# Mutational analysis of a minibinder against a Phocaeicola PqqD family protein

The site on this PqqD family protein from Phocaeicola posed a mixed chemical problem: a binder had to satisfy the hydrogen bonds of an exposed strand edge while covering nonpolar surfaces bordered by charged side chains. The starting design, a 73-residue minibinder, paired one strand with that edge, reached the target's helices through an N-terminal loop, and laid two helices across the target's sheet.

All structures and binding effects described here were computed, not measured. Each variant was made from the template, meaning the best design at that point.

Target sequence: MKNDKIRPKNGLQLRKIGDRYMIVDSVDGATNLCDVYSLNRTAARIWEYIGENASTFDELAGWLCDTYAVEKETLTRDLERLLVQWETEGLITLIPNG

Starting binder: SSREFPFGFKRYPVESPEDLFDTIIEIVRESEDDDEEIKEQVIEFLEEIIEKAEKNGNEWADAAKIFLEEVEQ

Predicted starting complex, target first:
Amino acid sequence: MKNDKIRPKNGLQLRKIGDRYMIVDSVDGATNLCDVYSLNRTAARIWEYIGENASTFDELAGWLCDTYAVEKETLTRDLERLLVQWETEGLITLIPNG
Amino acid sequence: SSREFPFGFKRYPVESPEDLFDTIIEIVRESEDDDEEIKEQVIEFLEEIIEKAEKNGNEWADAAKIFLEEVEQ
């Protein structure tokens, strides 16, 4: 993950209804029909950003620091936790950078 | 403040067509918007999910489509 470019898995779409954000993922061969994920506005902005700009962790952290005027140290743990969650759920693709 | 900064992310596994409706409604209910446009957007979203499942050959899509038609009555 450190040097990989990060982007959403193909075929996933973020849907906004009211002020809520959702993604639906179909799960082949599983016991459940699909998974629904809710995202808050900040997580949704990250999802949209990596959909337009496949980004490394450091590039994404830099963008967030600029966007929210926060120190990189403040957001790094929370960002790593979010991306690990997305990877665990199979929602993102990691592309070797180089 | 700090609430927007922790990234919000929650998984809702869906085990039946009824669960799909209930889950999306539960998530949207947290919005302060409660008007008719929200209801129309939820129905449109459900139709998109079912259509995609049909294209992928998922057998549950047929049951979900029938359920959605009954709910819309």
């Amino acid at each position: 993950m450190k040097n990989d470019k990060i982007r959403p898995k193909n075929g996933l779409q973020l849907r906004k209804i009211g002020d809520r954000y959702m993604i639906v993922d179909s799960v082949d061969g599983a016991t459940n029909l699909c998974d629904v994920y809710s995202l808050n506005r900040t997580a949704a902005r990250i999802w949209e950003y990596i959909g337009e700009n496949a980004s490394t962790f450091d590039e994404l952290a830099g963008w967030l620091c600029d966007t929210y005027a926060v120190e990189k140290e403040t957001l790094t743990r929370d960002l790593e936790r979010l991306l690990v969650q997305w990877e665990t759920e199979g929602l993102i693709t990691l592309i070797p950078n180089g | 403040s700090s609430r927007e900064f922790p990234f919000g992310f929650k998984r809702y596994p869906v085990e039946s067509p009824e669960d799909l409706f209930d889950t999306i409604i539960e998530i949207v209910r947290e919005s302060e918007d409660d008007d008719e446009e929200i209801k129309e957007q939820v129905i449109e979203f459900l139709e998109e999910i079912i259509e995609k499942a049909e294209k992928n050959g998922n057998e549950w899509a047929d049951a979900a489509k029938i359920f959605l038609e009954e709910v819309e009555q």

## 1. T23I

T23, in the binder's first helix, rested against target V36. With T23I, the predicted hold on the target was neither tighter nor looser. Isoleucine kept the same contact, suggesting that either branched side chain sufficed. The starting design remained the template.

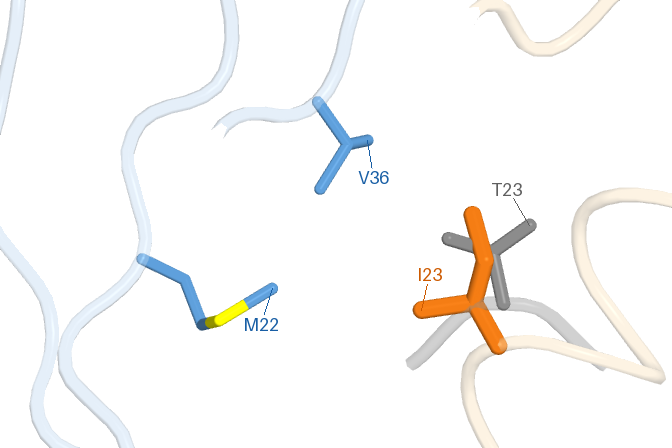
T23I beside target M22 and V36, with the old side chain gray, the new one orange and target residues blue. Dashes in these pictures mark polar contacts in a single prediction; the description keeps to bonds found in a majority of the models.

## 2. F45Y

Binder F45, in the second helix, covered target R15, I17, M22 and V24. Relative to the template, F45Y was predicted to favor complex formation, and it was carried forward. Tyrosine touched the same residues. Its hydroxyl may have suited the patch's polar border, although no new hydrogen bond explained the gain.

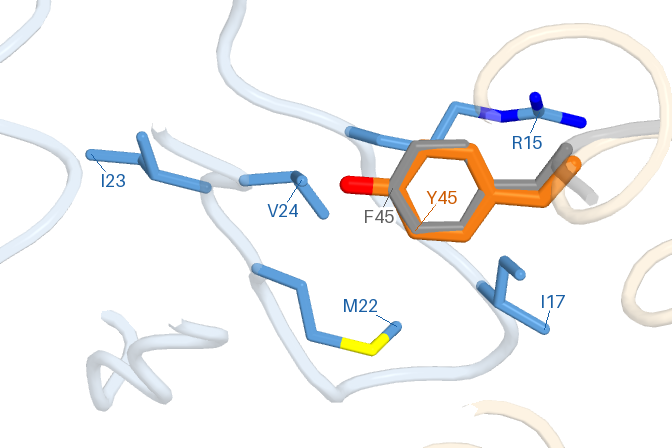
F45Y with target R15, I17, M22, I23 and V24.

## 3. P6G

P6, in the binder's N-terminal loop, only grazed target N40 and T42. With P6G introduced, computed affinity held steady. The glycine backbone hydrogen-bonded to target N40, a benefit perhaps offset by greater flexibility. The mutation was not retained.

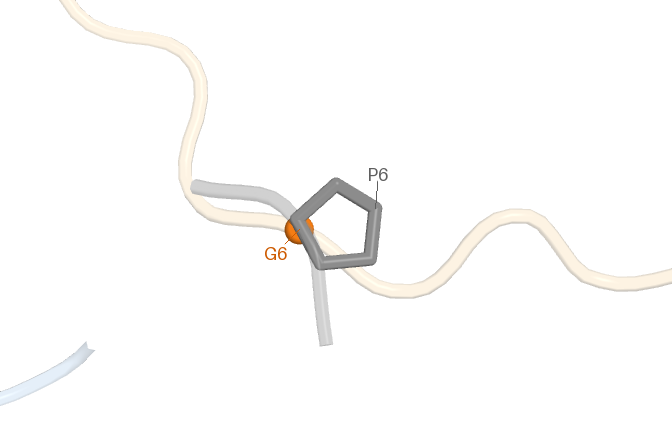
P6G, with no target residue near enough to draw.

## 4. V28L

Binder V28, in the first helix, contacted target I17. V28L loosened the modelled hold and was discarded. Leucine reached target R20 and M22 as well as I17, so broader contact did not mean a better fit; the larger side chain may have crowded the helix against the sheet.

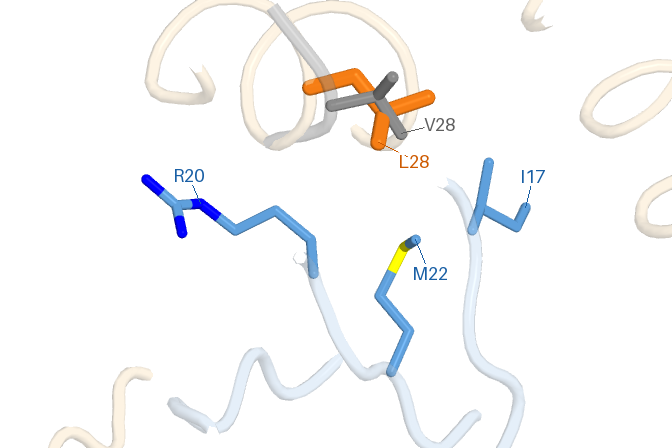
V28L with target I17, R20 and M22.

## 5. F7K+Y45M

Binder loop residue F7 occupied a helical pocket formed by target T42, A43, I46, L64, D78, L79 and L82, while binder Y45 covered target R15, I17, M22 and V24. F7K+Y45M was predicted to disfavor complex formation and was dropped. Lysine found no stable partner, and methionine lost target V24. A charge probably suited the largely nonpolar pocket poorly, but neither mutation was tested alone.

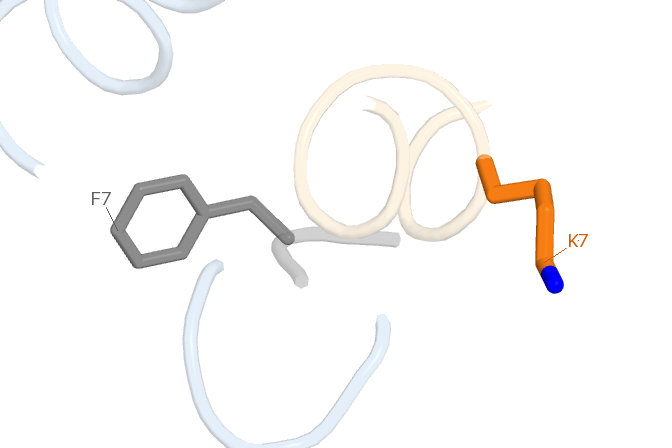
F7K, with the old binder overlaid on the new pose and no target residue within drawing range.

## 6. V42W+E59V

In the binder, second-helix V42 touched target I17, whereas third-helix E59 made no lasting target contact. With V42W+E59V, predicted affinity was about the same, and the template stood. Tryptophan merely brushed I17 and valine stayed clear of the target, so the added hydrophobic surface apparently went unused.

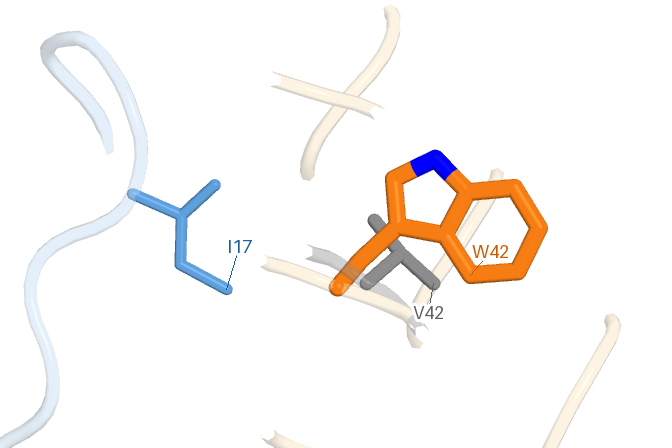
V42W beside target I17.

## 7. L20I

Binder L20, in the first helix, lightly touched target C34 and V36. L20I gave a looser predicted hold and was rejected. Isoleucine skimmed those residues and target V24, while binder V14 lost its backbone hydrogen bond with target C34 and binder I27 left target M22. Branching nearer the backbone may have disturbed neighboring packing.

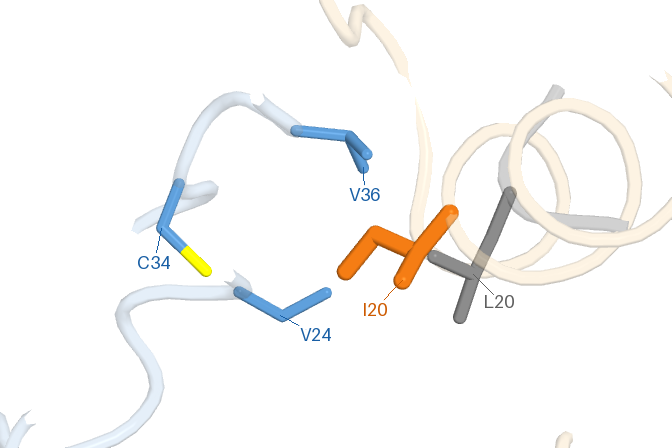
L20I with target V24, C34 and V36.

## 8. P6G+G8E

In the binder's loop, P6 grazed target N40 and T42, and G8 hydrogen-bonded to N40 through its backbone. P6G+G8E favored complex formation in the calculation and became the template. G6 bonded to target N40, while E8 kept the backbone bonds, packed against N40 and formed a salt bridge with target R20. Because P6G alone had been neutral, the glutamate probably supplied the gain, possibly helped by the glycine.

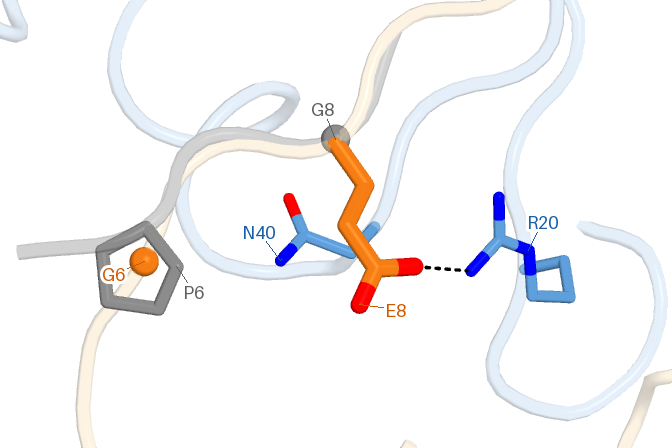
G8E and P6G with target R20 and N40.

## 9. F9V+K10P

On the binder's strand, F9 nestled among target Y37, L39, L82, Q85, W86, E89 and L91, and K10 paired with the backbone of target S38. With F9V+K10P, computed affinity fell, and the template was kept. Valine packed only against Y37 and L39, adding a backbone bond to Q85; proline rested on S38 and retained a backbone bond there. Either lost aromatic packing or proline's missing amide hydrogen could have been responsible.

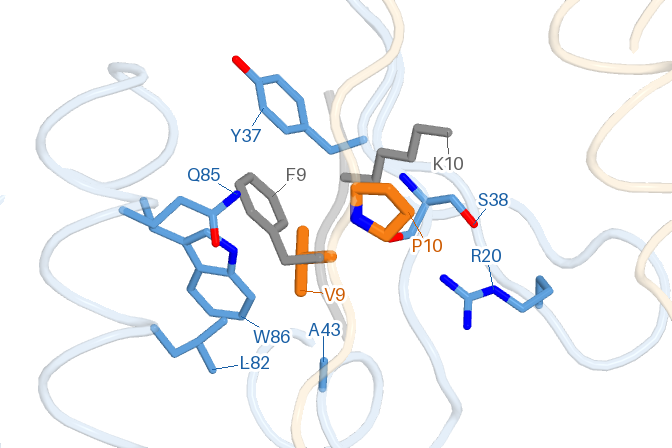
F9V and K10P with target residues including Y37, S38, L82, Q85 and W86.

## 10. F7T

Binder F7 contacted target T42, A43, I46, L75, D78, L79 and L82. F7T left the predicted hold essentially unchanged and was not adopted. Threonine retained target T42, A43, D78 and L82, hydrogen-bonded to D78, and made backbone bonds to target D78 and R81. These bonds, with extra packing by binder F5, may have compensated for the ring.

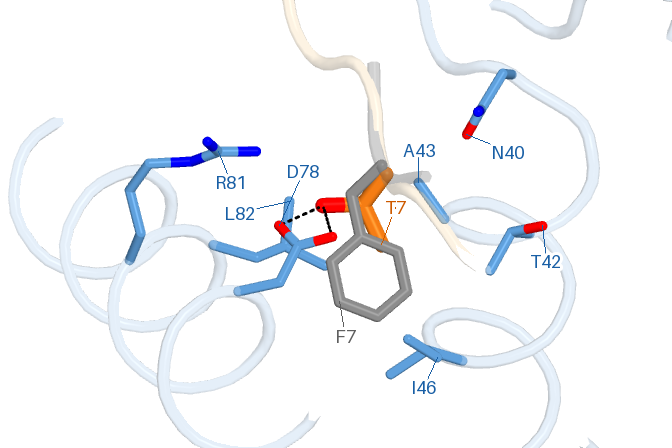
F7T with target residues including T42, A43, D78, R81 and L82.

## 11. E30P

Binder E30, ending the first helix, lay at the fringe of target D19 and R20. In the model, E30P seemed to leave complex formation unaffected, so the template stayed. Proline made no persistent target contact, suggesting that the glutamate had contributed little.

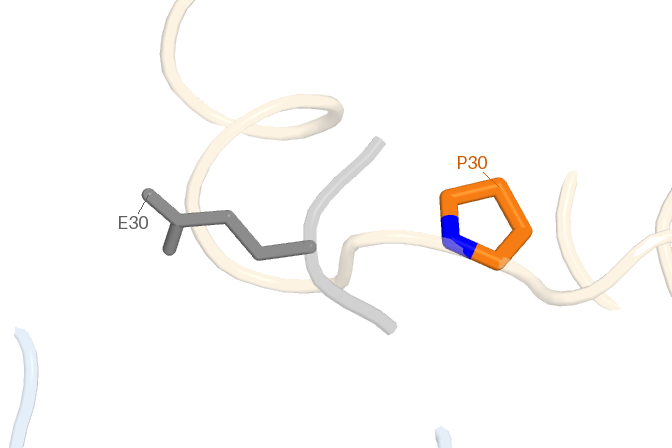
E30P, with the old binder overlaid on the new pose and no target residue close enough to show.

## 12. I27E

Binder I27, in the first helix, lay against target I17, R20, M22 and S38. With I27E introduced, expected affinity fell, and the mutation was set aside. Glutamate kept M22 and S38, hydrogen-bonded to S38 and formed a salt bridge with R20, but lost I17. Binder K10 also came near the like-charged target R20. The new polar bonds probably failed to repay the cost of partly burying a carboxylate.

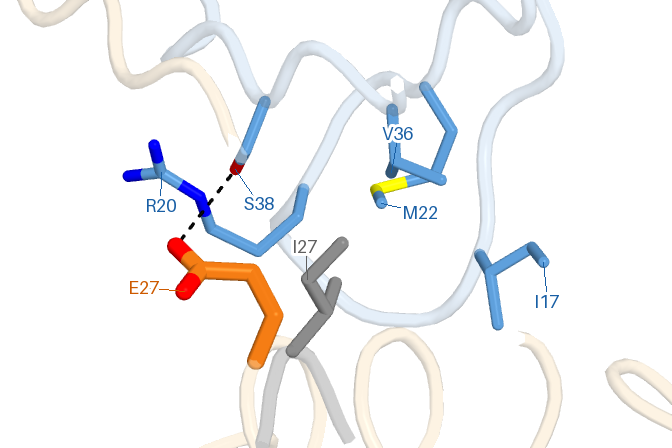
I27E with target I17, R20, M22, V36 and S38.

## 13. S16L

S16, in the loop before the binder's first helix, made only glancing contact with target L33. S16L made the predicted hold far looser and was discarded. The binder shifted, and L16 paired with the backbone of target C34. Binder E15 approached the like-charged target D35, binder V14 lost D35, and binder E8 lost its salt bridge. The bulkier residue may have forced the loop into a less favorable alignment.

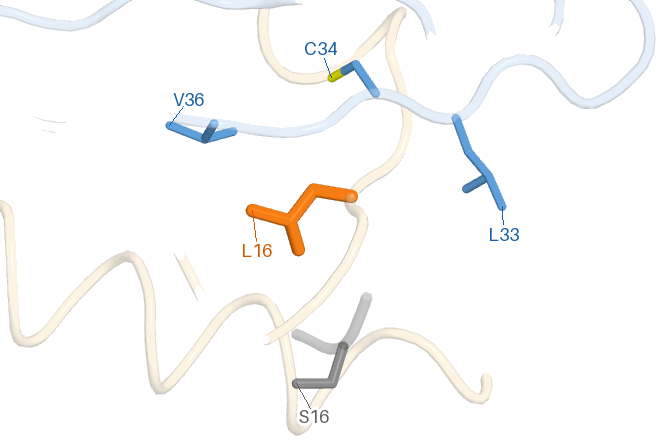
S16L with target L33, C34 and V36, the old binder overlaid on the new pose.

## 14. E30V

Binder E30 still sat at the margin of target D19 and R20. E30V was predicted to leave complex formation unaffected and was not kept. Like proline, valine found no steady partner. The salt bridge from binder E8 to target R20 disappeared without evident cost, so that bridge alone may not explain the gain in variant 8.

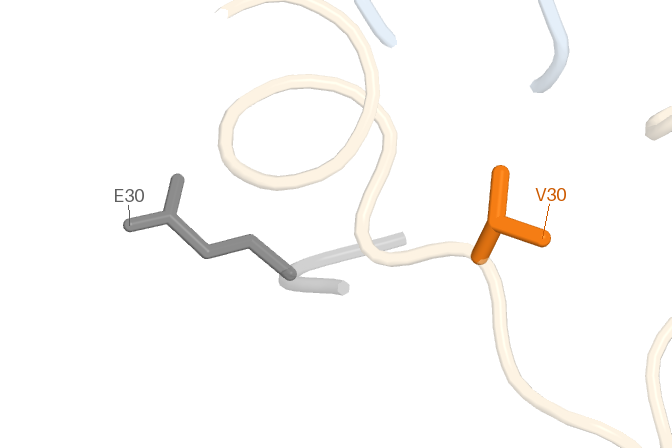
E30V, with the old binder overlaid on the new pose and no target residue near enough to draw.

## 15. V14I+P17A

Binder loop residue V14 touched target L33 and D35 and made a backbone bond to D35; binder P17, in the first helix, rested on L33. With V14I+P17A, modelled affinity held steady, leaving the template unchanged. Isoleucine added target C34 and V36, whereas alanine scarcely reached L33. The effects may have cancelled, or both may have been small.

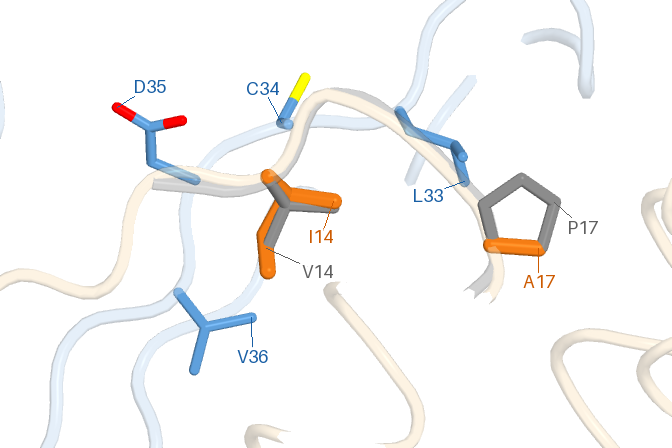
V14I and P17A with target L33, C34, D35 and V36.

## 16. F7I

Binder F7 still filled the pocket spanning target T42, A43, I46, L75, D78, L79 and L82. With F7I, the computed hold was neither tighter nor looser, and phenylalanine was retained. Isoleucine touched only I46, D78 and L82, while binder F5 gained contact with D78. As with threonine, partial filling by an uncharged residue appeared sufficient.

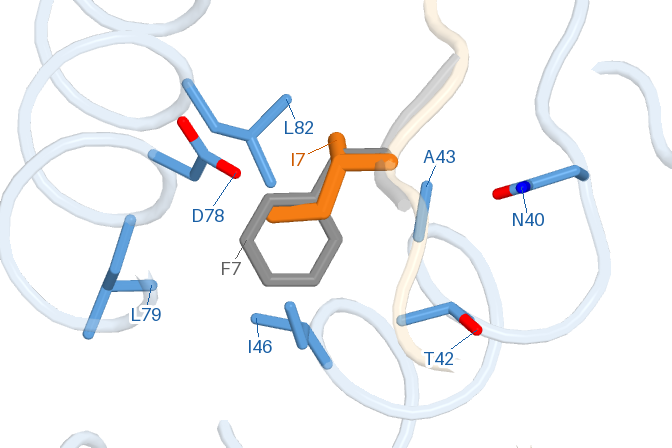
F7I with target residues including I46, D78, L79 and L82.

## 17. D33A

D33, in the loop between the binder's first two helices, formed a salt bridge with target K16, touched target G18 and D19, and hydrogen-bonded to the D19 backbone, close to that residue's carboxylate. D33A was predicted to favor complex formation and was adopted. Alanine kept only the G18 contact, while binder S31 gained a hydrogen bond to the backbone of target I17 and contact with target R20. Relief of charge repulsion, together with these adjustments, probably outweighed the lost bonds.

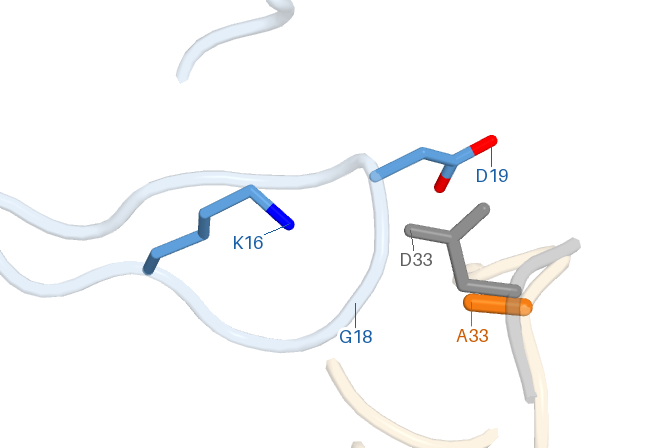
D33A with target K16, G18 and D19.

## Final design and target preferences

The best design was variant 17, carrying P6G+G8E+D33A+Y45 in place of the starting P6, G8, D33 and F45. It was predicted to bind far better than the starting design, and its interface was modelled with confidence.

Final binder: SSREFGFEFKRYPVESPEDLFDTIIEIVRESEADDEEIKEQVIEYLEEIIEKAEKNGNEWADAAKIFLEEVEQ

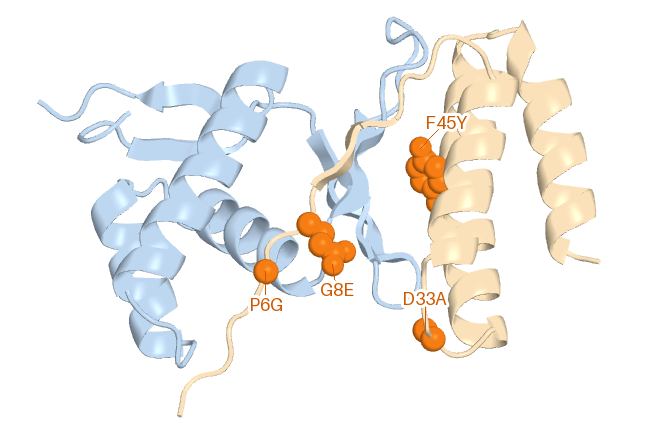
The final complex, with the target pale blue, the binder pale orange and side chains differing from the start as orange spheres.

The predictions favored an extended segment at binder positions 8 to 12 that paired with the backbone of target N40, S38 and V36, with aromatic F9 seated near target Y37 and W86. Glutamate was preferred at binder position 8 alongside glycine at 6, while position 7 accepted phenylalanine, isoleucine or threonine. Over the target's sheet, the preferred binder residues were leucine at 20, nonpolar isoleucine at 27, compact valine at 28 and tyrosine at 45. Small, neutral alanine suited binder position 33, whereas positions 23 and 30 tolerated the substitutions tried.

The calculations argued against acidic residues at binder positions 27 and 33, even where they formed salt bridges, and against leucine at 28 or especially at 16. F7K+Y45M and F9V+K10P, both of which removed aromatic packing, were disfavored as pairs. Additional contacts alone did not reliably improve predicted binding.